# Nanobody substitutions at the interface with Bacillus subtilis SCP2

The target was the stress response protein SCP2 from Bacillus subtilis.

Target sequence: AISLEKGQRIDLTKGKAGLSKLMVGLGWDPVSSGGGFFSKLLGGGGPNIDCDASVLMLENGKFTDKKNLIYFGNLKSRCGGVQHTGDNLTGDGAGDDEQIMIDLDKVPGNIDKLVFVVNIYDCVRRKQDFGMIQNAFIRVVDQSNHEEMLKYNLRDNYAGRTSLITAEIYRSGSEWKFAAVGEGTNDTRLEDIISRYV

Starting nanobody (VHH) sequence: QVQLVESGGGVVQPGRSLRLSCAASGFTFSKSYMGWYRQAPGKQRELVASISRLGIFENYADSVKGRFTISRDNSKNTMYLQMNSLKPEDTAVYYCAKGKYYGSSSSPDYWGQGTQVTVSS

Predicted complex (target, then binder):
């Protein structure tokens, strides 16, 4: 698998005849509060941090239709090409917290970019931010042979940030590419992330 | 001056439909969470439906789920409530409500004058 760094871009489909079906896995670990025996006994201690992964399907770089938000409240795109697995993770998911299935051949031509974002549920009321997680990553698996094509570990310090724009899969000519973005933002709700693309 | 002006109320038979509109002015509409509330005689005002700033997320009271649809058109500074399959229990004054900028439905800061909806049995 290719290990990506922030800001790198890589070809997904160029030179890979027949590649169309991908699994995008996203994962993270909570940072142990205090790290003591008591935290492990209680299942990680303190309040749970609920991160949610979502995909924004963009038309000419813009978010134009609420059905193009693929997340726990809308698991499958209208085209059928982007599907959030919800609680039903595949056997391919070594350490994934969430998985997104993509069939690139089903994505309509007017959709030019898939943006992968992570936010923290109810983060303002719960006083939570990404300083409370570690080992965040996004990876891409070829579904036809179950081979991990790439992985991007988000190594920046995201303390104080409440949202992550992790990566993009986007059209380039007749092919698709992956960009490692890794941008932390102060958006506290998913809709505020989306507003960046309207 | 924030203004919320409801329209579309009336008297209808059970099973019929009404569409309420709320024309908004005096603030940046697209920065506000919006909601429809109602108050029946002798009862406390209750949330009916709410809609996020961009219209992506909607919330409904259990009593109206599947029958009512909230929507908004930020280009026209207008929020709507489509009320289908109306029941006598839906009889109330319906209020348009504005949330704080980037806030939630739990604390509306401005209200319209209300529009009466009466469903006669």
């Amino acid at each position: 698998a290719i290990s990506l760094e922030k800001g790198q871009r890589i070809d997904l489909t160029k030179g890979k005849a027949g590649l169309s079906k991908l699994m995008v896995g996203l994962g993270w670990d909570p940072v142990s509060s205090g790290g003591g025996f008591f935290s492990k006994l209680l299942g990680g201690g303190g309040p749970n941090i609920d991160c949610d992964a979502s995909v924004l399907m963009l038309e000419n770089g813009k978010f134009t239709d609420k059905k193009n938000l693929i997340y726990f409240g809308n698991l499958k795109s209208r085209c059928g090409g982007v599907q959030h697995t919800g609680d039903n993770l595949t056997g391919d998911g070594a350490g994934d917290d969430e998985q997104i299935m993509i069939d690139l051949d089903k994505v309509p031509g007017n959709i030019d970019k898939l943006v992968f974002v992570v936010n923290i549920y109810d983060c303002v009321r719960r006083k939570q931010d990404f300083g409370m997680i570690q080992n965040a990553f996004i990876r891409v698996v070829d579904q036809s042979n179950h081979e991990e094509m790439l992985k991007y570990n988000l190594r920046d310090n995201y303390a104080g940030r409440t949202s992550l724009i992790t990566a993009e899969i986007y059209r380039s000519g007749s092919e698709w590419k992956f960009a490692a973005v890794g941008e932390g933002t102060n958006d506290t709700r998913l809709e505020d992330i989306i507003s960046r693309y309207v | 001056q924030v203004q919320l002006v409801e329209s579309g109320g009336g008297v209808v038979q059970p099973g019929r439909s009404l569409r309420l509109s709320c024309a908004a002015s005096g603030f940046t509409f697209s920065k506000s969470y919006m909601g429809w509330y109602r108050q029946a005689p002798g009862k406390q005002r209750e949330l009916v439906a709410s809609i996020s700033r961009l219209g992506i997320f909607e919330n409904y009271a259990d009593s109206v789920k599947g029958r009512f649809t909230i929507s908004r058109d930020n280009s026209k500074n207008t929020m709507y409530l489509q009320m289908n399959s109306l029941k006598p229990e839906d009889t109330a004054v319906y209020y348009c409500a504005k949330g704080k900028y980037y806030g939630s439905s739990s604390s509306p800061d401005y209200w319209g004058q209300g529009t009466q909806v009466t469903v006669s049995s």

The site combined a charged stretch near the target's C-terminus (R189, E191 and D192, with S195 nearby), a largely hydrophobic surface (F63, L69, Y71, L190 and I194) and the neighbouring K66. Residues are numbered sequentially along each chain, without an antibody numbering scheme.

The starting binder engaged this site mainly through CDR2, while CDR3 made backbone hydrogen bonds to target R189. All structures and outcomes here are computed predictions, untested by experiment. Each design was made from the best design so far and compared with it.

## The loops around target R189, E191 and D192

The first design combined R53->Y in CDR2 with S105->D in CDR3. Binder R53 had formed a salt bridge with target D192 and a backbone hydrogen bond to E191, and lay near the like-charged R189. Binder S105 had no lasting contact with the target.

The pair was predicted to stabilize the complex, and both substitutions were carried forward. Y53 rested against target E191 and hydrogen-bonded to D192, although binder I56 lost its backbone hydrogen bond to E191. D105 found no steady partner. Tyrosine may have relieved repulsion from R189 while adding packing, but the two substitutions were not tested separately.

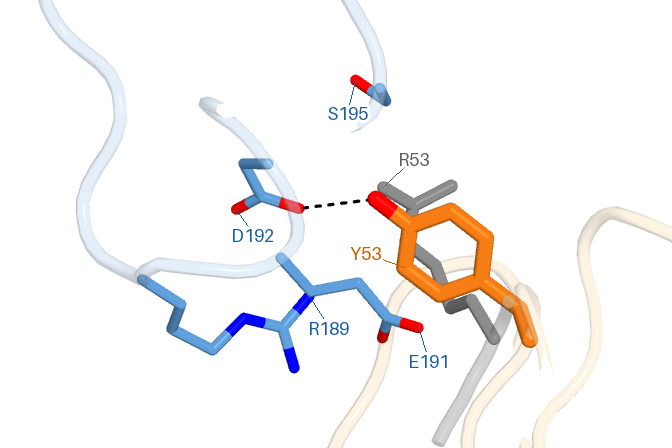
R53->Y beside target R189, E191, D192 and S195, with the old side chain in gray, the new one in orange and target residues in blue. Here and below, any dashes link polar atoms that lie close in one sampled model; the discussion ignores those that don't recur across predictions.

The next design paired L54->N in CDR2 with S104->Y in CDR3. Binder L54 had lain against target E191 and S195, with a backbone hydrogen bond to E191, while S104 only grazed target R189.

The prediction was a large destabilization, and neither substitution was kept. The binder could no longer be placed reliably. Losing leucine's nonpolar surface or adding bulk near R189 could each have contributed.

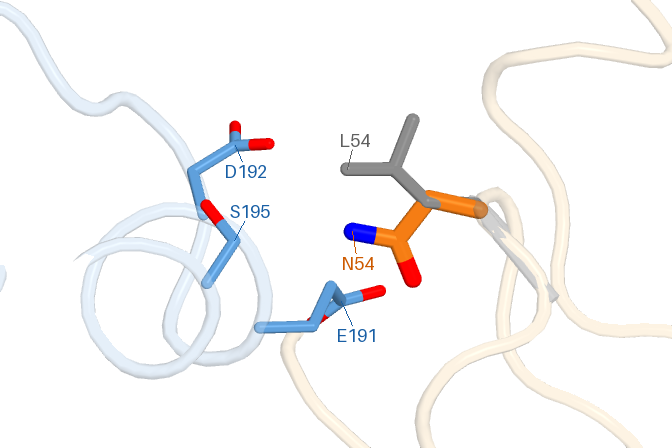
L54->N near target E191, D192 and S195, with the old binder overlaid on the new pose.

G55->Y in CDR2 was then tried with Y102->Q in CDR3. Binder G55 had only brushed target K66 and E191, and Y102 had made a backbone hydrogen bond to target R189.

Predicted stability was essentially unchanged, so the best design so far stood. Y55 remained at the fringe of the interface, and Q102 made only slight contact with R189. Binder Y33 gained a hydrogen bond to target E191, and binder Y53 and K100 gained backbone bonds to E191 and R189, respectively. The salt bridge from binder E58 to target K66 disappeared, so gains and losses may have cancelled.

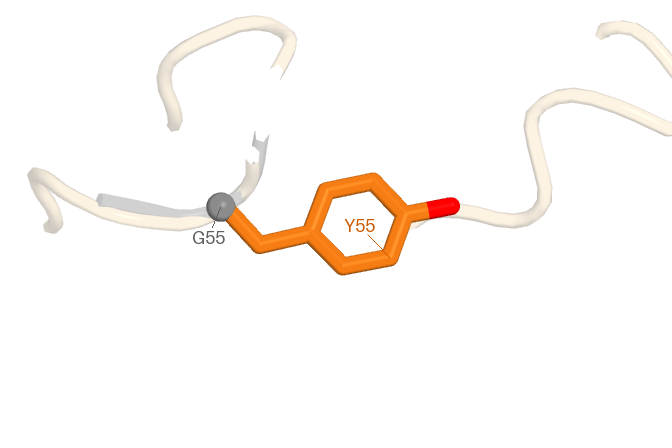
G55->Y, with no target residue near enough to be drawn.

## CDR2 along the target's E191 helix

Y53->N was made alone, replacing the binder ring that lay against target E191 and hydrogen-bonded to D192.

This substitution was predicted to destabilize the complex strongly and was dropped. N53 hydrogen-bonded to target S195, and binder positions 53, 55 and 56 all gained backbone bonds to E191. However, binder L54 lost its packing against target S195, as did F57 against target L69. The added hydrogen bonds apparently could not replace the ring and the packing around it.

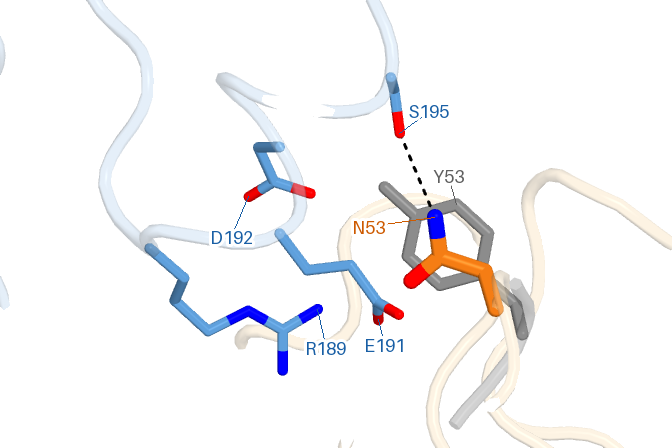
Y53->N with target R189, E191, D192 and S195.

Another single substitution, S52->N, changed the binder serine that hydrogen-bonded to target E191.

The modelled complex was greatly destabilized, and S52 was retained. No dependable pose emerged to show new contacts. Asparagine can also donate hydrogen bonds, so its greater size or different geometry was the likelier problem.

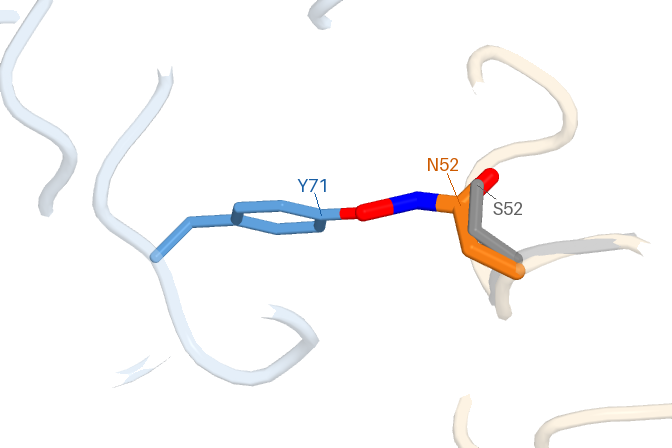
S52->N with target Y71, the old binder superimposed on the new pose.

Y53->K and I56->V came together. Binder Y53 had contacted target E191 and D192, while I56 had nestled against target F63, K66, E191 and I194.

Together they were predicted to destabilize the complex and were set aside. K53 formed a salt bridge with D192, and binder positions 53, 55 and 56 gained backbone bonds to E191. The shorter V56 kept its other neighbours but no longer reached F63. Lost packing at either position could have been responsible.

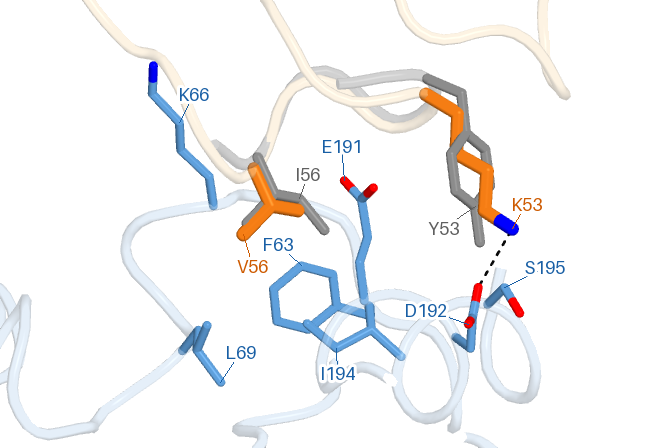
I56->V and Y53->K among target F63, K66, L69, E191, D192, I194 and S195.

## CDR3 and CDR2 around target R189 and D192

Within CDR3, Y101->L was combined with Y102->I. Binder Y101 had no persistent target contact, and Y102 had made a backbone hydrogen bond to target R189.

A slight stabilization was predicted, making this the best design so far. I102 preserved the backbone bond, L101 had no steady contact, and Y33 in the binder's CDR1 gained a hydrogen bond to target E191. The smaller side chains may have let the loops settle differently, though neither can be credited alone.

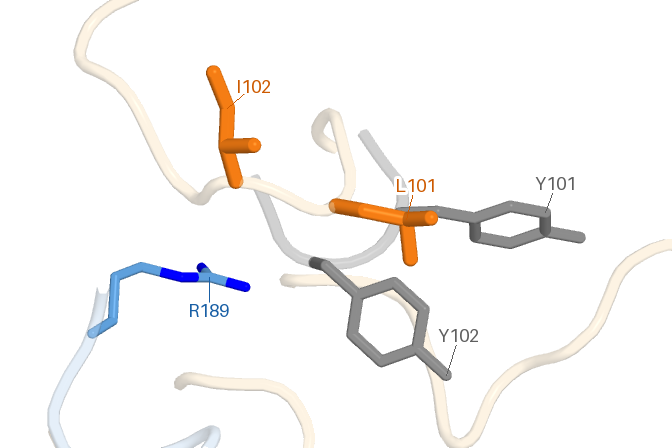
Y102->I and Y101->L near target R189, with the old binder overlaid on the new pose.

On that background, Y53->K was tried by itself, again replacing the binder tyrosine that touched target E191 and D192.

Lysine was predicted to destabilize the complex, so tyrosine stayed. K53 made a salt bridge to D192 and a backbone bond to E191. Binder I56 also gained a backbone bond to E191, while Y33 lost its hydrogen bond there. Taken with the asparagine result, this suggested that aromatic packing at position 53 was worth more than extra polar contacts, even a charge pair.

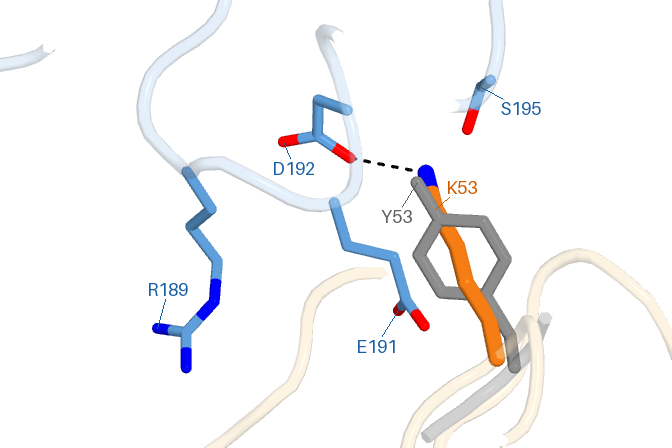
Y53->K with target R189, E191, D192 and S195.

S106->L changed a binder CDR3 residue that had no sustained contact with the target.

The substitution was predicted to stabilize the complex and was carried forward. L106 made no steady contact either, but binder L101 now leaned against target R189, and Y33 lost its bond to target E191. An indirect effect on CDR3 shape is plausible, although the contacts do not establish the cause.

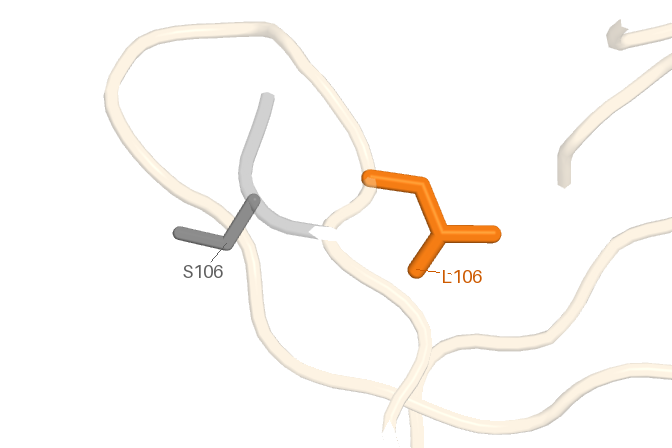
S106->L, with the old binder superimposed on the new pose and no target residue near enough to be drawn.

## CDR2 and the surface around target K66 and I194

L54->Y was paired with E58->D. Binder L54 had packed against target E191, I194 and S195 and made a backbone bond to E191, while E58 had formed the salt bridge with target K66.

Predicted stability fell sharply, and the pair was discarded. The binder's position became uncertain. Tyrosine might have crowded the helix, or the shorter aspartate might have fallen short of K66.

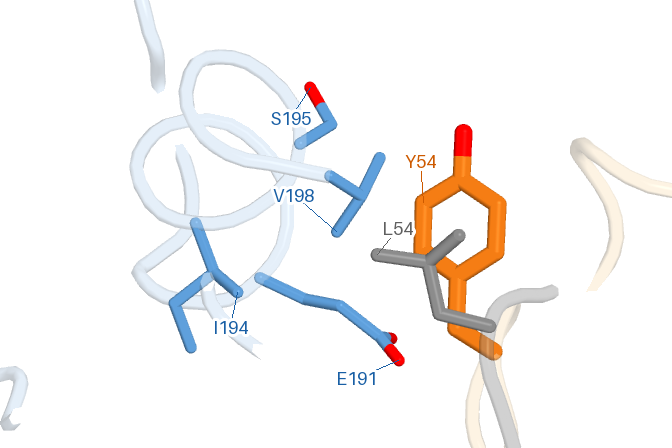
L54->Y with target E191, I194, S195 and V198.

Y33->K in CDR1 accompanied I56->D in CDR2. Binder Y33 had only skimmed target R189 and E191, whereas I56 had sat against target F63, K66 and I194.

These substitutions were predicted to destabilize the complex severely and were not kept. No reliable arrangement was found. Burying a carboxylate beside F63 and I194 would probably be costly, and lysine could have been repelled by R189, but their effects could not be separated.

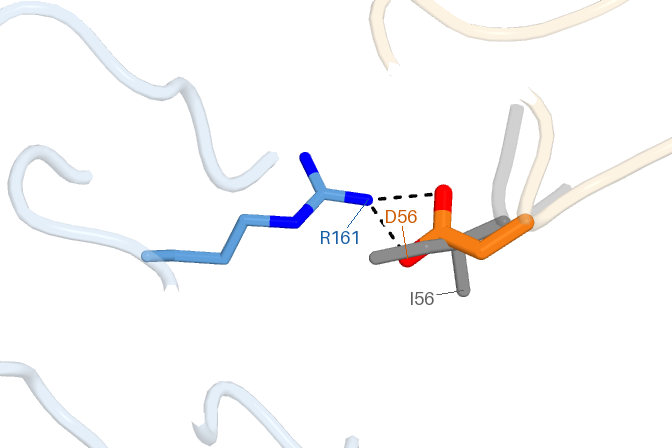
I56->D with target R161, the old binder overlaid on the new pose.

L54->Y was next made alone, replacing the binder leucine that lay along target E191, I194 and S195.

A large destabilization was predicted, and leucine remained. The pose was unresolved even with binder E58 intact. Tyrosine alone could therefore account for the earlier paired result, probably because its ring was too bulky for this spot. The effect of E58->D remained unknown.

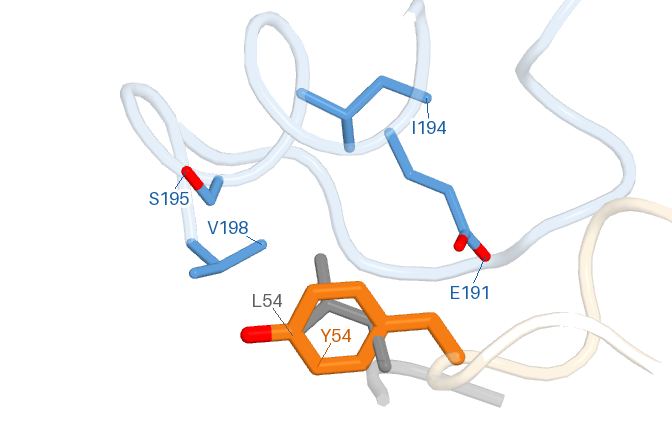
L54->Y beside target E191, I194, S195 and V198.

S52->H and F57->H placed two histidines in CDR2. Binder S52 had hydrogen-bonded to target E191, and F57 had covered target L69, Y71, L190 and E191.

The complex was predicted to be much less stable, and both substitutions were dropped. Without a trustworthy pose, no new contacts could be assigned. Histidine may have been too large at 52, as suspected for asparagine, or too polar at 57.

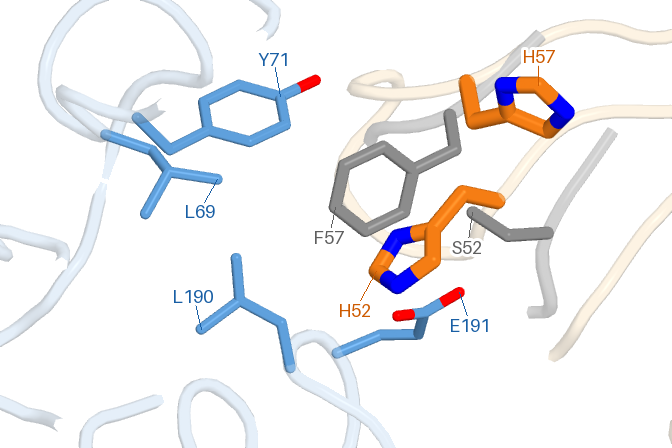
F57->H and S52->H with target L69, Y71, L190 and E191.

I56->V, on its own, shortened the binder side chain that touched target F63, K66 and I194.

It was predicted neither to stabilize nor to destabilize the complex appreciably, and isoleucine was retained. V56 lost contact with F63 and I194 but packed against K66 and E191 and made a backbone bond to E191, perhaps an even trade. This pointed to Y53->K as the main liability when the two were combined.

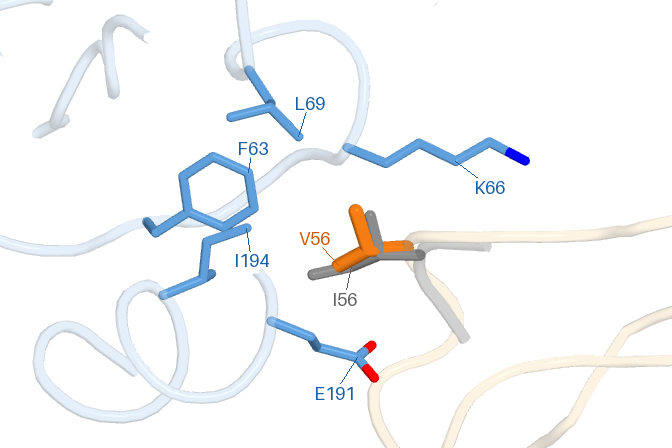
I56->V among target F63, K66, L69, E191 and I194.

## The interface as a whole

The best design overall carried R53->Y, Y101->L, Y102->I, S105->D and S106->L. Together these were predicted to stabilize the complex greatly relative to the start, with a confidently modelled interface.

Final sequence: QVQLVESGGGVVQPGRSLRLSCAASGFTFSKSYMGWYRQAPGKQRELVASISYLGIFENYADSVKGRFTISRDNSKNTMYLQMNSLKPEDTAVYYCAKGKLIGSDLSPDYWGQGTQVTVSS

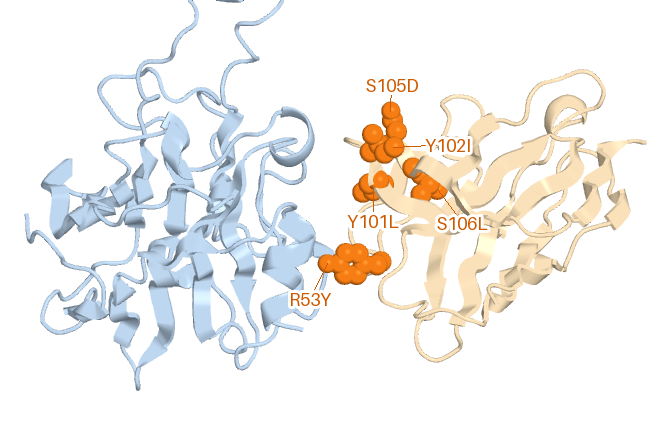
The final complex, with the target in pale blue, the binder in pale orange and side chains that differ from the start as orange spheres.

For this target, the predictions favor a binder whose CDR2 surrounds target E191. They prefer a small hydrogen-bonding serine at binder position 52, a tyrosine at 53 that packs against E191 and reaches D192, and a leucine at 54 along the helix. Isoleucine or valine suits position 56. Binder F57 covers target L69, Y71 and L190, and E58 pairs with target K66, although neither was varied alone. In CDR3, the favored design meets target R189 through L101 packing and a G103 backbone hydrogen bond, with leucine at 106 apparently helping indirectly.

The predictions argue against asparagine at 52, lysine or asparagine at 53 and tyrosine at 54. Less certainly, because the evidence came from paired substitutions, they also disfavor histidine at 52 and polar or charged replacements at 54, 56 and 57. Overall, they favor preserving CDR2's close packing over trading it for additional hydrogen bonds or a salt bridge.